# A nanobody at the helical surface of Streptomyces DsbA

The binder covers a mostly helical surface of the Streptomyces disulfide bond formation protein DsbA, where exposed leucine and alanine side chains lie among charged residues, with a strand at one edge. All structures and changes in binding described here come from computation, not from measurement.

Target sequence: MDHSPAVLDFWCELQCPDCRTALADLHALRERYGDRLEVRLRHFPLEKHKHAYAAAQAAEEAFTQGRGWAYTEAVLETTGDLAARGEPYLVRTAEALGLDAEEFDTALIDGRHLLAVDADQAEGRAIGVTGTPTYVIGGERLDGGQGQEGLRARIEEIADRLLAGA

Starting nanobody, the initial baseline: QVQLVESGGGLVQAGGSLRLSCAASGRTFKIYLMGWFRQAPGKERDIVAAIDLRSGITYYADSVKGRFTISRDNAKNTVYLQMNSLKPEDTAVYYCNAQERRESGRPSYHSWGQGTQVTVSS

Backbone model:
Amino acid sequence: MDHSPAVLDFWCELQCPDCRTALADLHALRERYGDRLEVRLRHFPLEKHKHAYAAAQAAEEAFTQGRGWAYTEAVLETTGDLAARGEPYLVRTAEALGLDAEEFDTALIDGRHLLAVDADQAEGRAIGVTGTPTYVIGGERLDGGQGQEGLRARIEEIADRLLAGA
Amino acid sequence: QVQLVESGGGLVQAGGSLRLSCAASGRTFKIYLMGWFRQAPGKERDIVAAIDLRSGITYYADSVKGRFTISRDNAKNTVYLQMNSLKPEDTAVYYCNAQERRESGRPSYHSWGQGTQVTVSS
Repeated sequence: MDHSPAVLDFWCELQCPDCRTALADLHALRERYGDRLEVRLRHFPLEKHKHAYAAAQAAEEAFTQGRGWAYTEAVLETTGDLAARGEPYLVRTAEALGLDAEEFDTALIDGRHLLAVDADQAEGRAIGVTGTPTYVIGGERLDGGQGQEGLRARIEEIADRLLAGA
Repeated sequence: QVQLVESGGGLVQAGGSLRLSCAASGRTFKIYLMGWFRQAPGKERDIVAAIDLRSGITYYADSVKGRFTISRDNAKNTVYLQMNSLKPEDTAVYYCNAQERRESGRPSYHSWGQGTQVTVSS
């Protein structure tokens, strides 16, 4: 690929049901644009979700091990299990995906991903993110909570404009 | 490839001070976070302090807040840990860590130093 992709920041919290619902749109966007659209996971842990910070750190470790999106989607598809089972569920999910479970468990304990999550959250607040999911593409912030109508179509419109101008 | 070199460790009396340095070299332009971790004998390695090199946002473990200060010199690709009011429980090997910004299709990378010993005697 000789040109820079359009970038979509997906501000997400892994216990958020609306983020789970958003996966269908992300799959559709990836199907349509392939490598021309880079979807980036941005952490915005919500205080009301007990395991939000741990899940964000787990996702970062999964990115370190090269399976970040597979892990993120697995956790989002099973938000009830994380709520019910807590942090041991995060390690079991990593093991089920073939990740290094010992290194994963160590990473959840030693705090190596804490600042990455805090830095994302601080940036999100600075640009006006107030909830999840929130999309940022082409400088436009789009609230994705509560199933907003026409959201994917608006994202596609912006992506098409960015790619035509490249 | 990023290489990290820690310095400044040593033996100090309780109540004393030390300043640790960590210099990054190599392909440093992707590094956005740096921090200090420590591992005492028989304990898990644990975060001490970290700094976002662009924004200056910091994190401190509760056990060191108010006593330790992380700072940066971006021109030298170096971070420092000023450790004041040292206690015997601060005795550990201190490791520098640097995290590269992840990009789509690439794993995130962390680089670790070899560690520097800090020993605080009563």

Numbering is sequential along each chain, not by an antibody scheme. Mutations are always in the binder, and each candidate is made from and compared with the baseline, the best design so far.

## CDR3 and the helical face

The first candidate combines S104N, P107N and H110S in CDR3, and its predicted affinity is far lower. In the baseline, S104 hydrogen-bonds through its backbone to target E38, P107 skims target F63, T64 and G66, and H110 rests against target R112 and H113. The candidate cannot be placed reliably, so the responsible mutation is unknown.

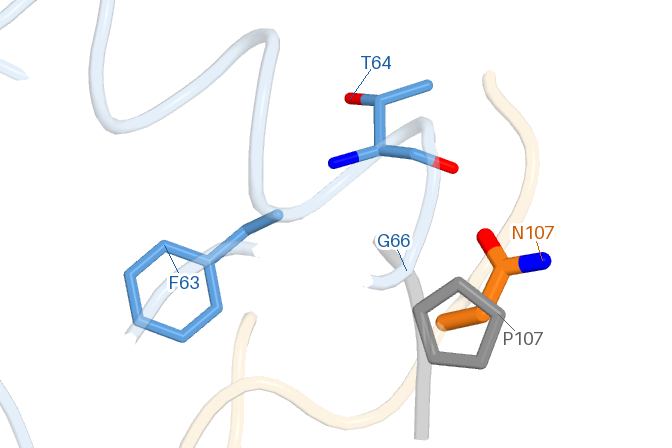
P107N laid onto the baseline pose near target F63, T64 and G66, with the old side chain gray, the new one orange and target residues blue. Throughout, dashed lines are the polar contacts of just the one model drawn; the text goes by what most predictions agree on, which may be fewer bonds.

With Y32R and L33I in CDR1 and Y59R in CDR2, predicted affinity is higher. Y32 hardly reaches target A116, whereas R32 forms a salt bridge with target D120, though near the like-charged target R42. I33 retains leucine's packing on target L115 and A116. R59 lies against target L114 as tyrosine did and adds a salt bridge to target D118. The mutations cannot be separated here, and all enter the baseline.

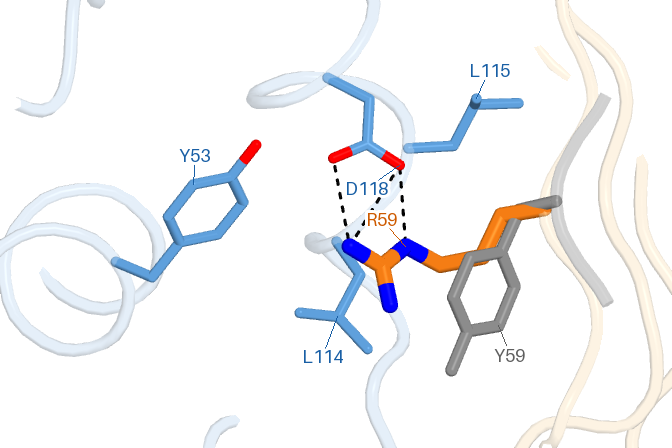
Y59R beside target Y53, L114, L115 and D118.

S104E leaves predicted affinity about the same. The CDR3 serine's packing on target E38 gives way to a pairing of like charges, apparently at little net cost. Serine stays.

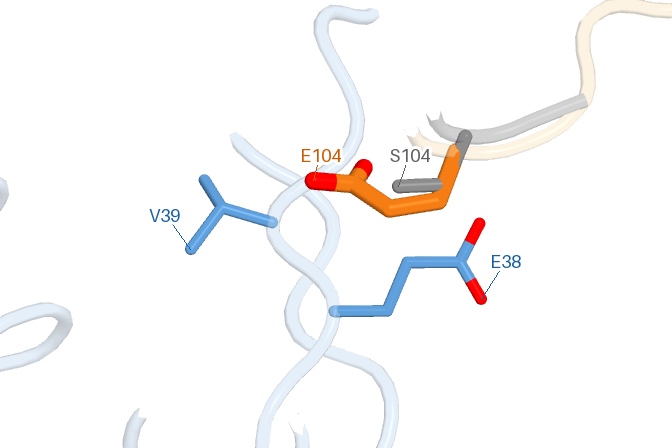
S104E beside target E38 and V39.

Predicted affinity is also essentially unchanged by S108Q in CDR3. Glutamine keeps the backbone hydrogen bond to target F63, packs on that residue and hydrogen-bonds to target E60. The added contacts bring no evident benefit, and the baseline stands.

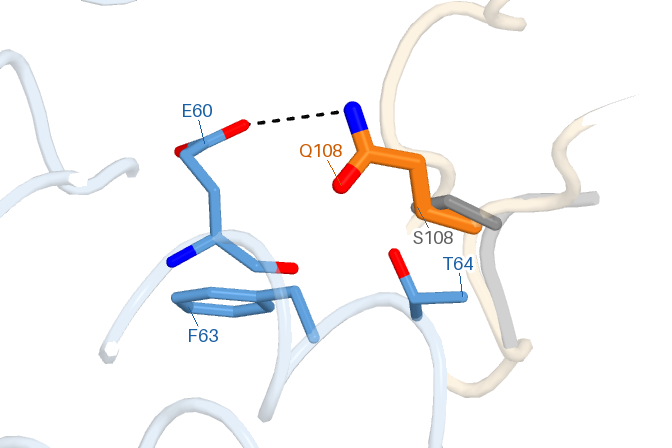
S108Q beside target E60, F63 and T64.

## CDR2 and the neighboring loops

R32Y, D52N and R59Y together give a far lower predicted affinity. The tyrosines give up the salt bridges to target D120 and D118, although Y59 still packs on target L114. CDR2 position 52 only grazes target L115 and A119 with either side chain. Lost charge pairing is a plausible cause, but no single mutation is isolated.

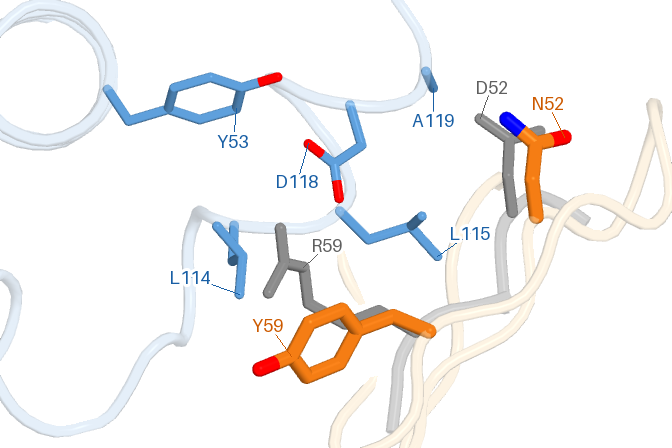
R59Y and D52N near target Y53, L114, L115, D118 and A119.

For A50G, I51F and S108T, predicted affinity holds roughly level. In CDR2, glycine loses most of alanine's contact with target L115, and position 51 remains marginal. T108 exchanges the backbone hydrogen bond to target F63 for a hydrogen bond to target T64. The effects may be small or may cancel, and none of these mutations is kept.

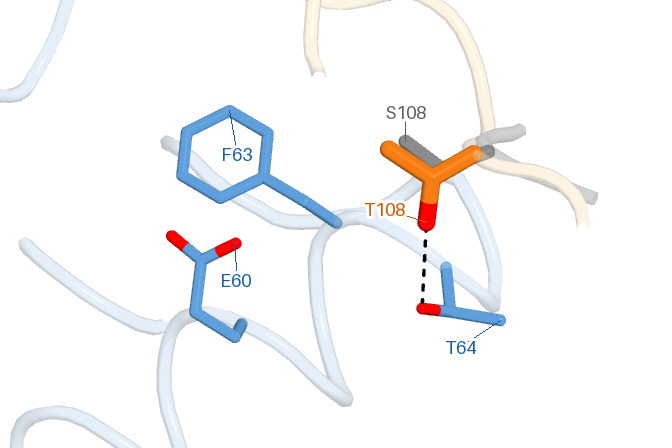
S108T beside target E60, F63 and T64.

Predicted affinity is far lower with R32G, I33A and R59Q. These mutations remove the arginines that paired with target D120 and D118 and shorten the side chain covering target L115 and A116. No dependable pose emerges, so the new contacts cannot be assessed.

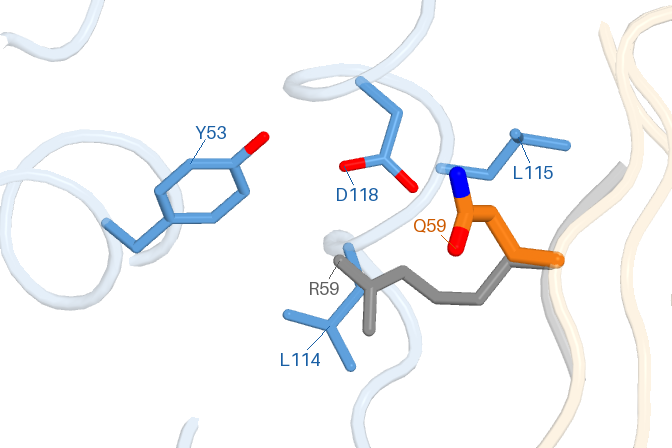
R59Q laid onto the baseline pose near target Y53, L114, L115 and D118.

The candidate carrying R59S, R102I and P107T has a much lower predicted affinity. S59 touches target L115 instead of L114 and D118. In CDR3, R102 had formed a salt bridge with target E60 and a hydrogen bond to the backbone of target L41; isoleucine offers only packing, on target E60 and F63. Position 107 moves its contact from target G66 to T64. Losing either arginine's polar partners could explain the drop.

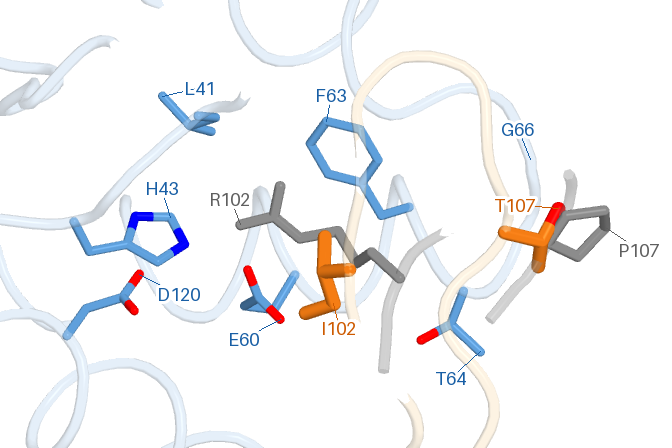
R102I and P107T near target L41, H43, E60, F63, T64, G66 and D120.

I33L, T58L and R59Y also lower predicted affinity sharply. L33 packs on the same target residues as isoleucine, and CDR2 position 58 goes from a glancing contact with target L115 to no stable one. The clearest loss is the salt bridge to target D118, which tyrosine cannot make, though the other mutations may contribute.

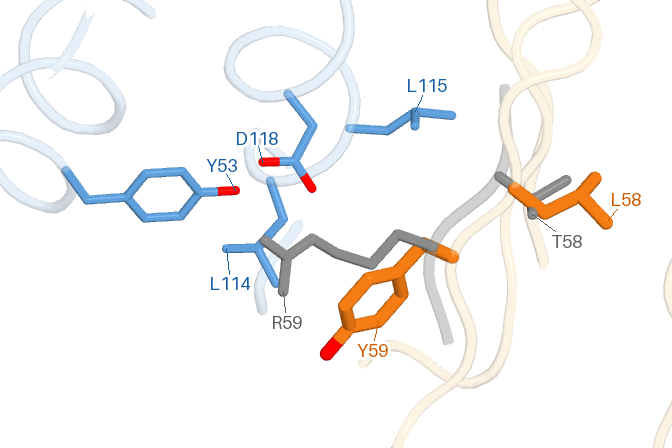
R59Y and T58L near target Y53, L114, L115 and D118.

With S104R alone, predicted affinity is lower. Arginine packs on target P5 and E38 and makes a backbone hydrogen bond to E38, but forms no salt bridge despite the opposite charge. These contacts do not explain the decline.

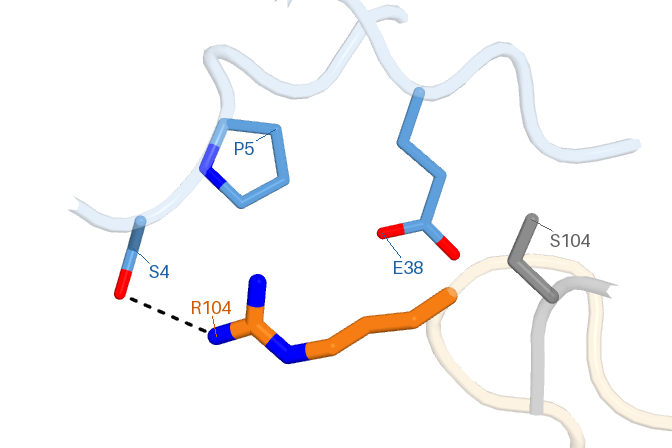
S104R beside target S4, P5 and E38.

## CDR1 and CDR2 along the helix

Reverting position 32 with R32Y gives a higher predicted affinity. The salt bridge to target D120 disappears, as does the proximity to target R42, and tyrosine only brushes target A116. Elsewhere, binder F37 gains packing on target G111 and binder P107 on target T64. Repulsion from R42 may have outweighed the salt bridge. This candidate becomes the baseline, retaining L33I and Y59R.

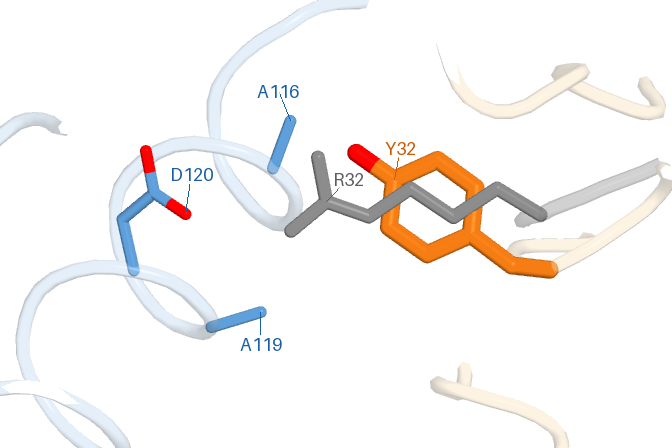
R32Y beside target A116, A119 and D120.

Predicted affinity is lower for R59N. Asparagine hydrogen-bonds to target D118 but loses the salt bridge and the packing on target L114. A short, neutral side chain appears to be an incomplete substitute for arginine.

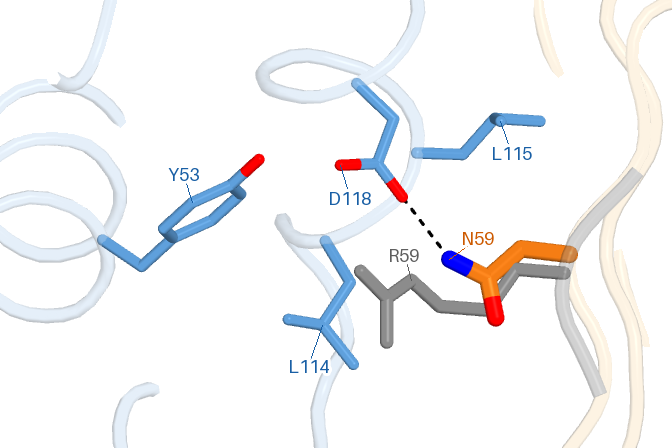
R59N beside target Y53, L114, L115 and D118.

Combining I33L, R59W and P107S makes predicted affinity far lower. The pose shifts: L33 contacts target L115 and A119 rather than L115 and A116, and W59 leaves target L114 to lie against D118 and A119 without a salt bridge. S107 adds a hydrogen bond to the backbone of target F63, while framework R45 loses its salt bridge to target D110. The bulky tryptophan may drive the shift, but it is not tested alone.

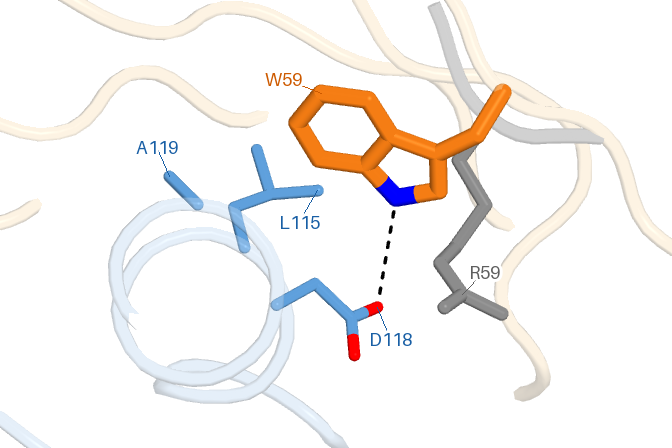
R59W near target L115, D118 and A119, with the old binder laid onto the new pose.

A far lower predicted affinity follows from Y32F, I57V and Q99Y. All sit at lightly engaged positions: Y32 near target A116, CDR2 I57 near target L115 and A122, and CDR3 Q99 near target E60, R112, H113 and A116. The candidate has no trustworthy pose. An aromatic ring may not fit at position 99, though the contacts cannot confirm this.

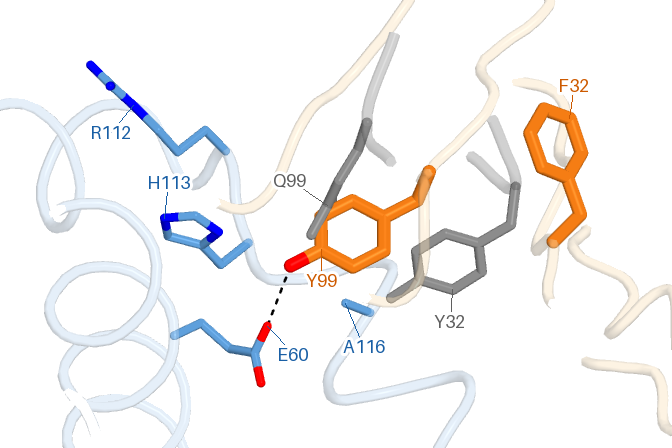
Q99Y and Y32F near target E60, R112, H113 and A116.

Y32F by itself leaves predicted affinity much as it was. Phenylalanine grazes target A116 just as tyrosine does, so the hydroxyl seems dispensable, and the preceding loss more likely involves I57V or Q99Y. Tyrosine stays.

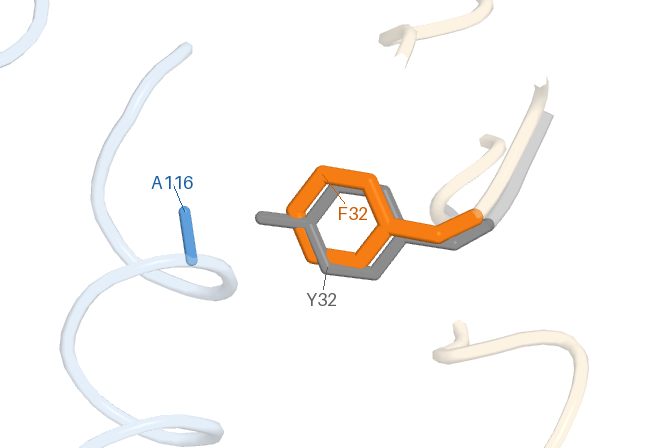
Y32F beside target A116.

R59I results in a lower predicted affinity. Isoleucine packs on target L114 and L115 but cannot pair with target D118, and binder P107 loses its packing on target T64. Hydrophobic contact alone apparently does not replace the charge.

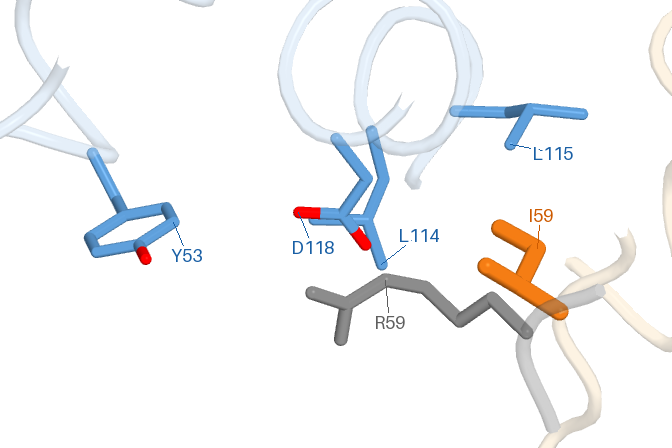
R59I beside target Y53, L114, L115 and D118.

For I51F, R59P and Q99L, predicted affinity is much lower. Positions 51 and 99 had little target contact, whereas proline removes the arginine spanning target L114 and D118 and may distort the CDR2 backbone. With no reliable pose, the cause remains unresolved.

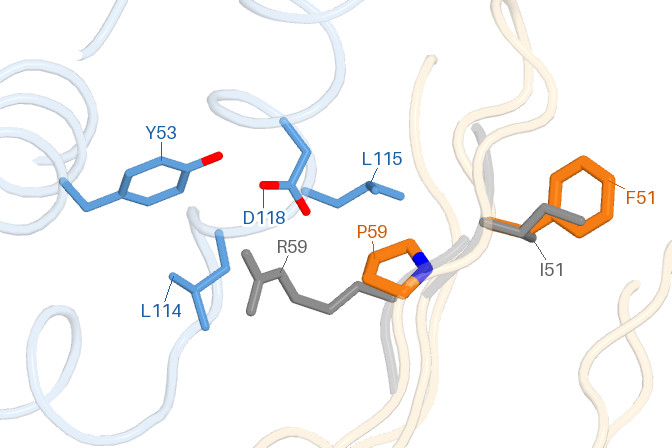
R59P and I51F laid onto the baseline pose near target Y53, L114, L115 and D118.

## What the DsbA surface favors

The best design differs from the start by L33I and Y59R. Its predicted affinity is far higher, and its interface is modelled with confidence.

Final sequence: QVQLVESGGGLVQAGGSLRLSCAASGRTFKIYIMGWFRQAPGKERDIVAAIDLRSGITRYADSVKGRFTISRDNAKNTVYLQMNSLKPEDTAVYYCNAQERRESGRPSYHSWGQGTQVTVSS

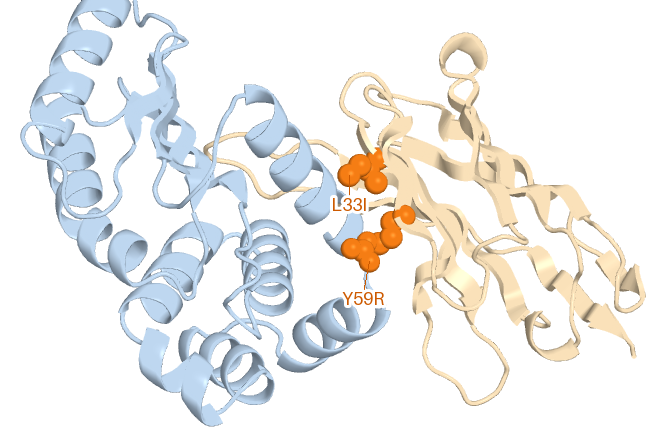
The final complex, with the target pale blue, the binder pale orange and side chains that differ from the start as orange spheres.

The predictions most clearly favor arginine at binder position 59, long enough to pack on target L114 and charged to pair with target D118. Every replacement, alone or in combination, comes with lower predicted affinity. Nearby, nonpolar I33 and A50 cover the target's L115 and A116 patch, although the advantage of isoleucine over leucine is never isolated. At position 32, a neutral aromatic residue is favored over arginine.

The rest of the modelled interface is best preserved, though it is less directly tested. In CDR3, R102 engages target E60 and the L41 backbone, and H110 packs on target R112 and H113. In the framework, R45 and the I47 backbone hold target D110, while F37 covers target G111 and R112. Position 108 accepts serine or glutamine, and position 104 serine or glutamate.

The predictions argue against arginine at position 32 or 104, and suggest caution with combinations that alter Q99. An added salt bridge or hydrogen bond does not by itself ensure a higher predicted affinity on this surface.